User: A tyrosine on a helix of the target, a C-type lectin domain-containing protein from Pocilloporidae, lies against several strands of a 72-residue minibinder.

The target, possibly one domain of the full protein, is MELPGTECQATCFKNSSYIFSKSGRKWYQNRHVCYKQGGDLVSIETQEEWQFISHEIQKRGTSNTSAWHIGLRKRDGDWTWSSGENLSISKWRDSQPDGNDSCAEMSKNGGLFNGISRYDKNAFICEMPGSKITFQP

The starting binder is QDDDEMVEDVAEFTLQGNRVWAELSEEGNYHIMIKFKGKNHELIVPKSEISGAKSILEAIKDRVRKFIKKNQ

A model of the two together, with the target as the first chain:
């Protein structure tokens, strides 16, 4: 099933399904959309997952969509994933995060993370547990 | 202190080991998202039900406490 207004189908990797939006709103609004789908903004916990997502957003990038909100945000001075896991693979762009940033996005260029304001608008990536059902003959 | 838990119209905190976040919608409702026993739940609380509270954050926490107690 395709979501209205998108060309995106759920893409699977290991035990998760992913949705890559073409556009979006503020970080918490995007997180809410992912929650409604039964997931959250993506948590990138392994190098292999990072490589998969980096490849996907490189393919999906356009002049209007070059970064995606991810499930990384600052809590009590520490950056943690929406899954609750600590940041273990650091892909920050040089000089990132800025001390005033509270949320993060992933750039199509190199898959690097940038710190952002929670009020910045961008596309986003949802991760849902388990693979979404795809038609199997 | 509690400033990190609620900034403007967005709250985020952990209560009794459950991750919670909430935001005020354009329609004037707080949408409170709770991950409880591995599942995503949503409570919708009209702002009018809590606008008289001394602390909006504490009013949201009270609704989450009630949800947890009911769903244990």

How do they meet?

Reply: That residue is the target's Tyr35, on a helical face with Tyr28, Arg31, His32 and Lys36. The binder's strands cover this face and reach the target's Arg73 and Arg75. All structures here are predicted, and every gain or loss in binding is a judgment computed from the modelled interface, not a measurement.

User: What does Met33Phe do in the binder's third strand?

Reply: Met33 rests against the target's His32 and Tyr35. The variant is predicted to bind about as well, so the start remains the running best. Phenylalanine touches the same pair, suggesting that another large nonpolar group can serve, although the binder's His31 and Glu42 lose contacts with target His32.

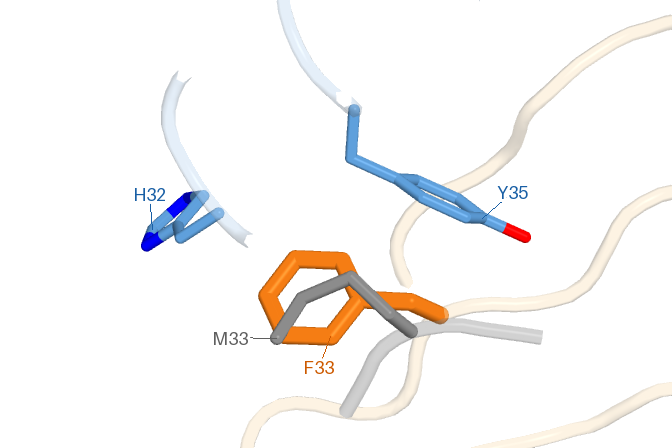
Met33Phe is shown with target His32 and Tyr35, the old side chain in gray, the new in orange and target residues in blue. In every panel, a dashed line is a polar contact in that particular model; only those that persist from model to model count as bonds in the text.

User: And Met33Gln, against those same two rings?

Reply: It is a poorer predicted binder and is dropped. No reliable pose emerges, but a polar amide may suit the rings less well than methionine does.

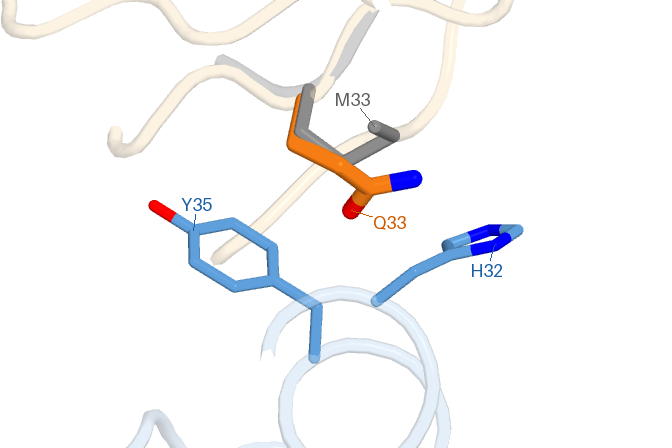
Met33Gln is laid onto the earlier pose beside target His32 and Tyr35.

User: What about Asn40His in the fourth strand?

Reply: Asn40 touches target Tyr35 and hydrogen-bonds to the backbone of target Gly39. Computed binding is about level, so asparagine stays. Histidine lies against the target's Tyr35, Gly38 and Gly39 and bonds to the Tyr35 backbone, so one hydrogen-bond donor seems to stand in for another.

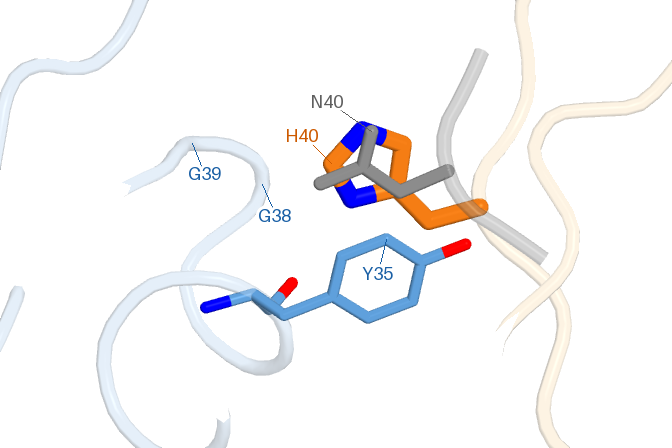
Asn40His appears with target Tyr35, Gly38 and Gly39.

User: How does Asn40Ile compare?

Reply: Replacing the same backbone-bonding amide with isoleucine is computed to be unfavorable, and the edit is left behind. The pose is uncertain, though a hydrocarbon side chain cannot make that bond, which may explain the loss.

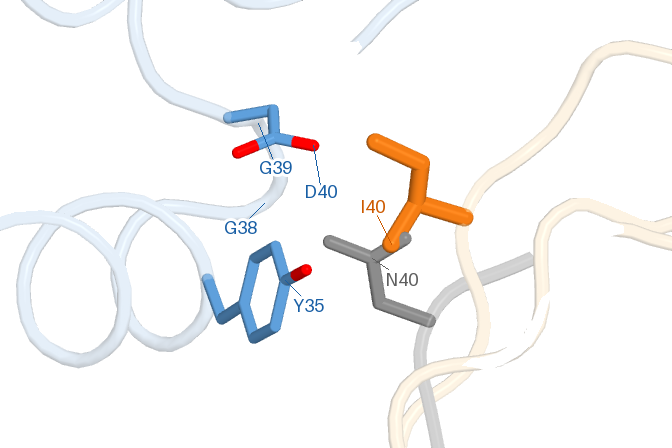
Asn40Ile is drawn with target Tyr35, Gly38, Gly39 and Asp40.

User: What happens with Glu12Leu in the first strand?

Reply: Glu12 forms salt bridges with the target's Arg31 and Arg73, hydrogen-bonds to its Tyr28, and leans on its Tyr28 and Arg75. Computed binding goes down sharply, so glutamate stays. The variant cannot be placed with confidence. Leucine probably leaves this cluster of positive charges without a needed partner.

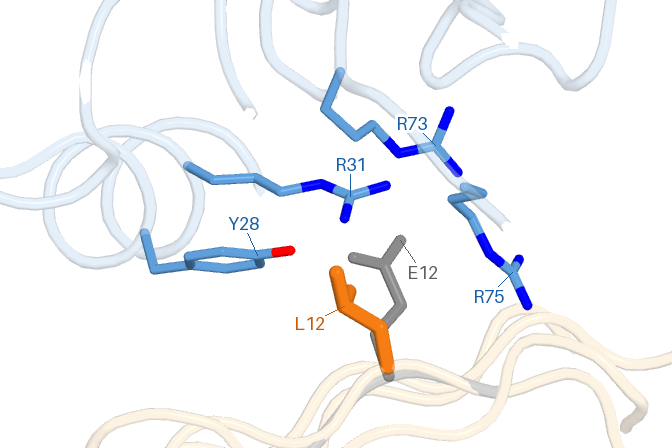
Glu12Leu is overlaid on the earlier pose with target Tyr28, Arg31, Arg73 and Arg75.

User: And Glu42Lys in the fourth strand?

Reply: Glu42 hydrogen-bonds to target His32 and pairs with target Lys36. The variant is predicted to bind far worse and is set aside. It has no dependable pose, but repulsion between the new lysine and target Lys36 is a plausible cause.

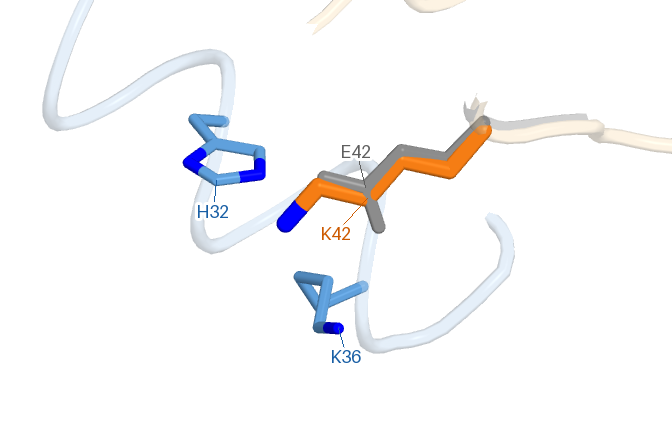
Glu42Lys is placed on the earlier pose near target His32 and Lys36.

User: What if the edit at that glutamate is Glu42Val?

Reply: Computed binding hardly moves, and the running best is unchanged. Valine makes no lasting contact with the target, so the glutamate's bonds appear dispensable. Lysine's penalty therefore probably comes from adding positive charge more than from losing a salt bridge.

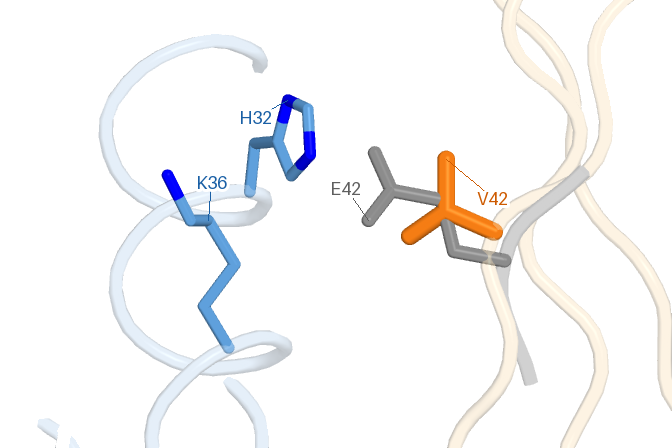
Glu42Val is shown beside target His32 and Lys36.

User: What does Asp9Glu do in the first strand?

Reply: Asp9 has no stable contact with the target. The variant is a better predicted binder and becomes the running best. Glu9 lies against target Tyr28 and forms salt bridges with the target's Arg31, Arg73 and Arg75, probably because the extra methylene brings its charge within reach.

The pose also shifts. The backbone of binder His41 now bonds to target Tyr35, binder Val10 leaves the target's Tyr28 and Arg118, and binder Glu12 loses its hydrogen bond to that Tyr28.

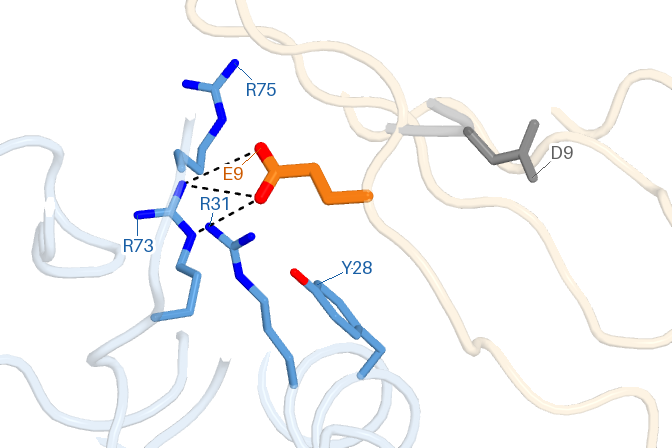
Asp9Glu is shown with target Tyr28, Arg31, Arg73 and Arg75, the old binder laid onto the new pose.

User: How does Asn40Ile fare on this background?

Reply: Asn40 now bonds to the backbones of target Tyr35 and Gly39 and touches target Tyr35 and Gly38. The edit is computed to be strongly unfavorable and is not kept. Again there is no trustworthy pose, and the missing hydrogen-bond donor is the likely reason.

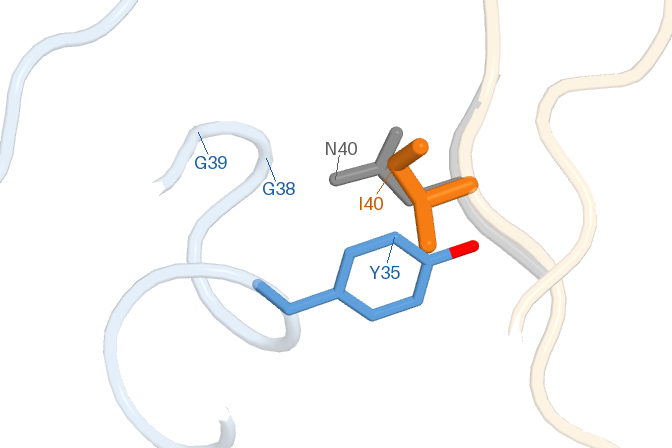
Asn40Ile is superposed on the earlier pose with target Tyr35, Gly38 and Gly39.

User: What about Glu23Gln in the second strand?

Reply: Glu23 sits against target Tyr28. Computed binding goes up greatly, and Gln23 joins Glu9 in the running best. Glutamine hydrogen-bonds to the backbone of target Tyr28, while binder Trp21 gains contact with target Asp40 and binder Met33 with target His32. The amide can donate a hydrogen bond to a backbone carbonyl, as a carboxylate cannot, which probably explains the gain at almost no change in size.

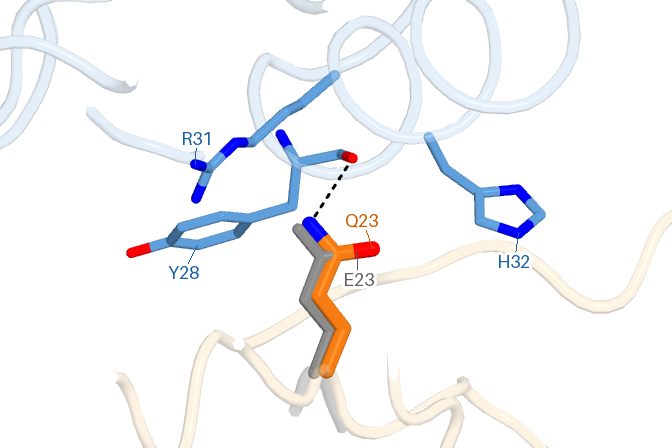
Glu23Gln appears with target Tyr28, Arg31 and His32.

User: And Met33Arg?

Reply: Met33 spans the target's His32 and Tyr35 in the running best. The variant is a much poorer predicted binder, so methionine stays. Arginine touches both rings and even hydrogen-bonds to the histidine, and binder Glu12 gains a salt bridge to target Arg31. However, the binder's Glu5 and Met6 lose contacts with target Gln29, and Met6 also leaves target Tyr28. The local contacts don't explain the drop, though positive charge may be costly against such a basic face.

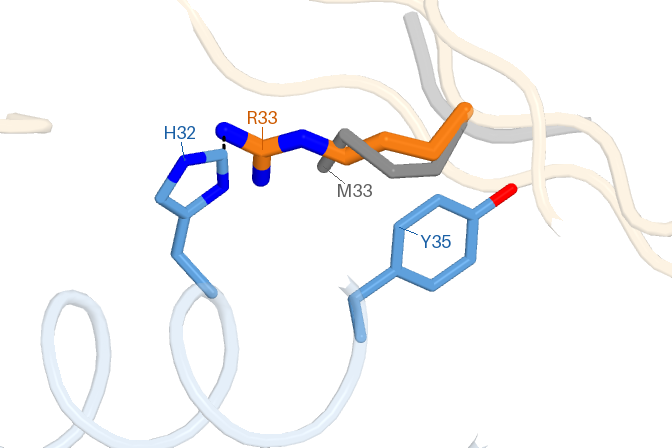
Met33Arg is drawn beside target His32 and Tyr35.

User: What does Asn40Phe do?

Reply: Asn40 still bonds to the target backbone at Tyr35 and Gly39. With phenylalanine, the design is predicted to bind far worse and is discarded. The ring touches only target Gly38. Other contacts rearrange, with binder Glu12 losing its salt bridge to target Arg73. Added bulk apparently cannot replace the backbone bonds.

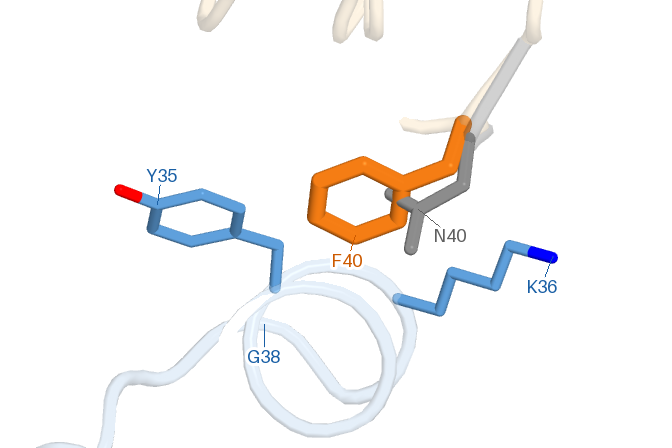
Asn40Phe is shown with target Tyr35, Lys36 and Gly38, the old binder overlaid on the new pose.

User: What about Glu5Phe, in the loop before the first strand?

Reply: Glu5 lies against the target's Arg25 and Gln29 and forms a salt bridge with that arginine. Computed binding goes down steeply, and the edit is dropped. Phenylalanine only grazes target Gln29, and binder Met6 loses its backbone bond to that residue. Farther off, binder Trp21 leaves target Asp40, while binder Glu12 pairs with target Arg31. The polar patch beside the loop probably suits an acid better than a nonpolar ring.

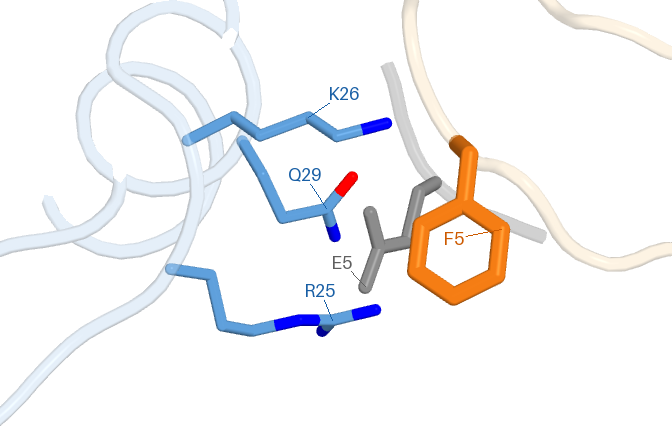
Glu5Phe appears with target Arg25, Lys26 and Gln29.

User: And Asn40Ser?

Reply: This swaps the amide bonded to the target's Tyr35 and Gly39 backbones for a hydroxyl. It is computed to be highly unfavorable, so asparagine remains. Serine touches target Tyr35 but makes neither bond, suggesting that a donor here also needs enough reach.

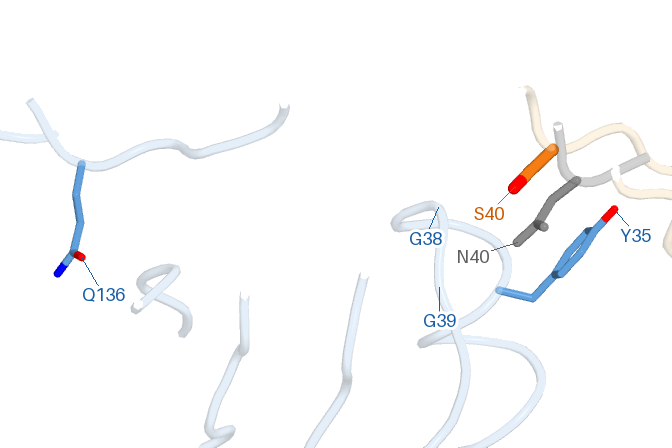
Asn40Ser is drawn with target Tyr35, Gly38, Gly39 and Gln136.

User: What happens with Trp21Phe in the second strand?

Reply: Trp21 rests on the target's Arg31, Tyr35 and Asp40. The variant is predicted to bind better, and Phe21 is carried into the running best. It keeps contact with target Arg31 and Tyr35 but not Asp40. Binder Glu12 gains a salt bridge to target Arg31, while binder Glu42 no longer leans on target His32. The smaller ring may supply the useful packing while letting the arginine settle toward its acidic partner.

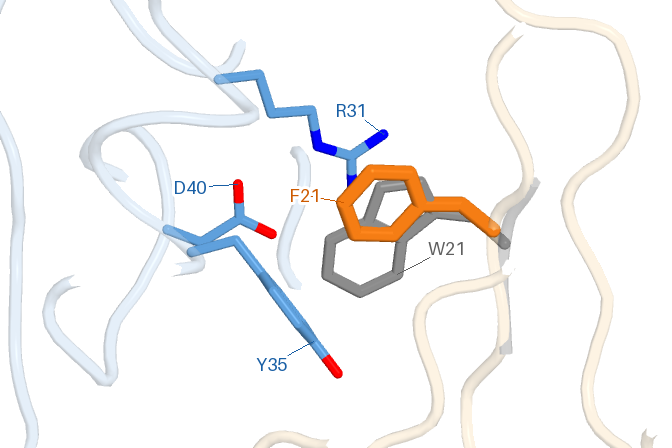
Trp21Phe is shown with target Arg31, Tyr35 and Asp40.

User: How does Gln23Thr compare?

Reply: Gln23 hydrogen-bonds to the backbone of target Tyr28. The threonine variant is a poorer predicted binder and is not adopted. Thr23 merely brushes that tyrosine, and binder Glu12 loses its bridge to target Arg31. A backbone bond to target Tyr35 also passes from binder His41 to binder Lys35. Threonine is probably too short to make glutamine's bond.

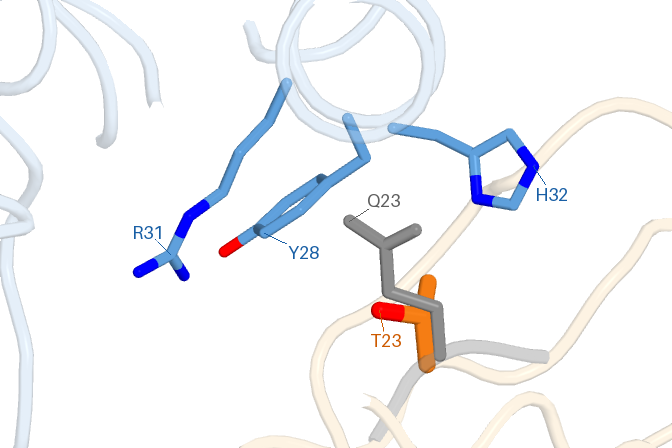
Gln23Thr appears beside target Tyr28, Arg31 and His32.

User: And Met33Ile?

Reply: Met33 still covers the target's His32 and Tyr35. Computed binding goes down by a wide margin, so the running best stands. Isoleucine touches only the tyrosine. Although the binder's Gln23 and His31 pick up contacts with target His32, its Arg19, Ile34 and Asn40 lose contacts with target Ser82, Tyr35 and Gly38, respectively. Being nonpolar seems insufficient here, perhaps because a short, branched side chain cannot span both rings.

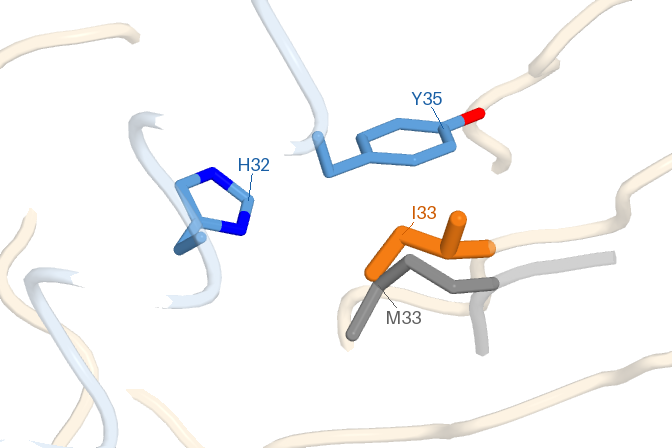
Met33Ile is drawn with target His32 and Tyr35.

User: Which design is best overall?

Reply: The one carrying Asp9Glu, Glu23Gln and Trp21Phe. It is a far better predicted binder than the start, and its interface is modelled with confidence.

Its sequence is QDDDEMVEEVAEFTLQGNRVFAQLSEEGNYHIMIKFKGKNHELIVPKSEISGAKSILEAIKDRVRKFIKKNQ

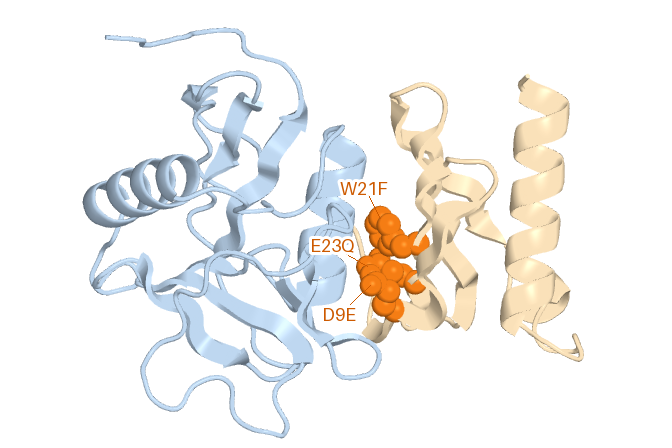
The whole final complex is shown with the target pale blue, the binder pale orange and the side chains that differ from the start as orange spheres.

User: What does this target want from a binder?

Reply: The predictions favor acids facing the target's Arg31, Arg73 and Arg75, supplied by glutamates at binder positions 9 and 12, with aspartate apparently too short at 9. Glutamate is also preferred to phenylalanine at binder position 5, beside target Arg25 and Gln29.

Around target Tyr35, they favor nonpolar side chains of a particular shape: phenylalanine over tryptophan at binder position 21, and at 33 a residue that also reaches target His32. Methionine does this, as does phenylalanine in the starting design.

They also favor donors long enough to reach the target's backbone: glutamine at binder position 23 and asparagine at 40, where histidine is comparable in the starting design.

On the binder, the predictions argue against leucine at 12, glutamate or threonine at 23, glutamine, arginine or isoleucine at 33, and isoleucine, phenylalanine or serine at 40. Position 42 can give up its salt bridge at little computed cost, but lysine there, beside target Lys36, is strongly disfavored.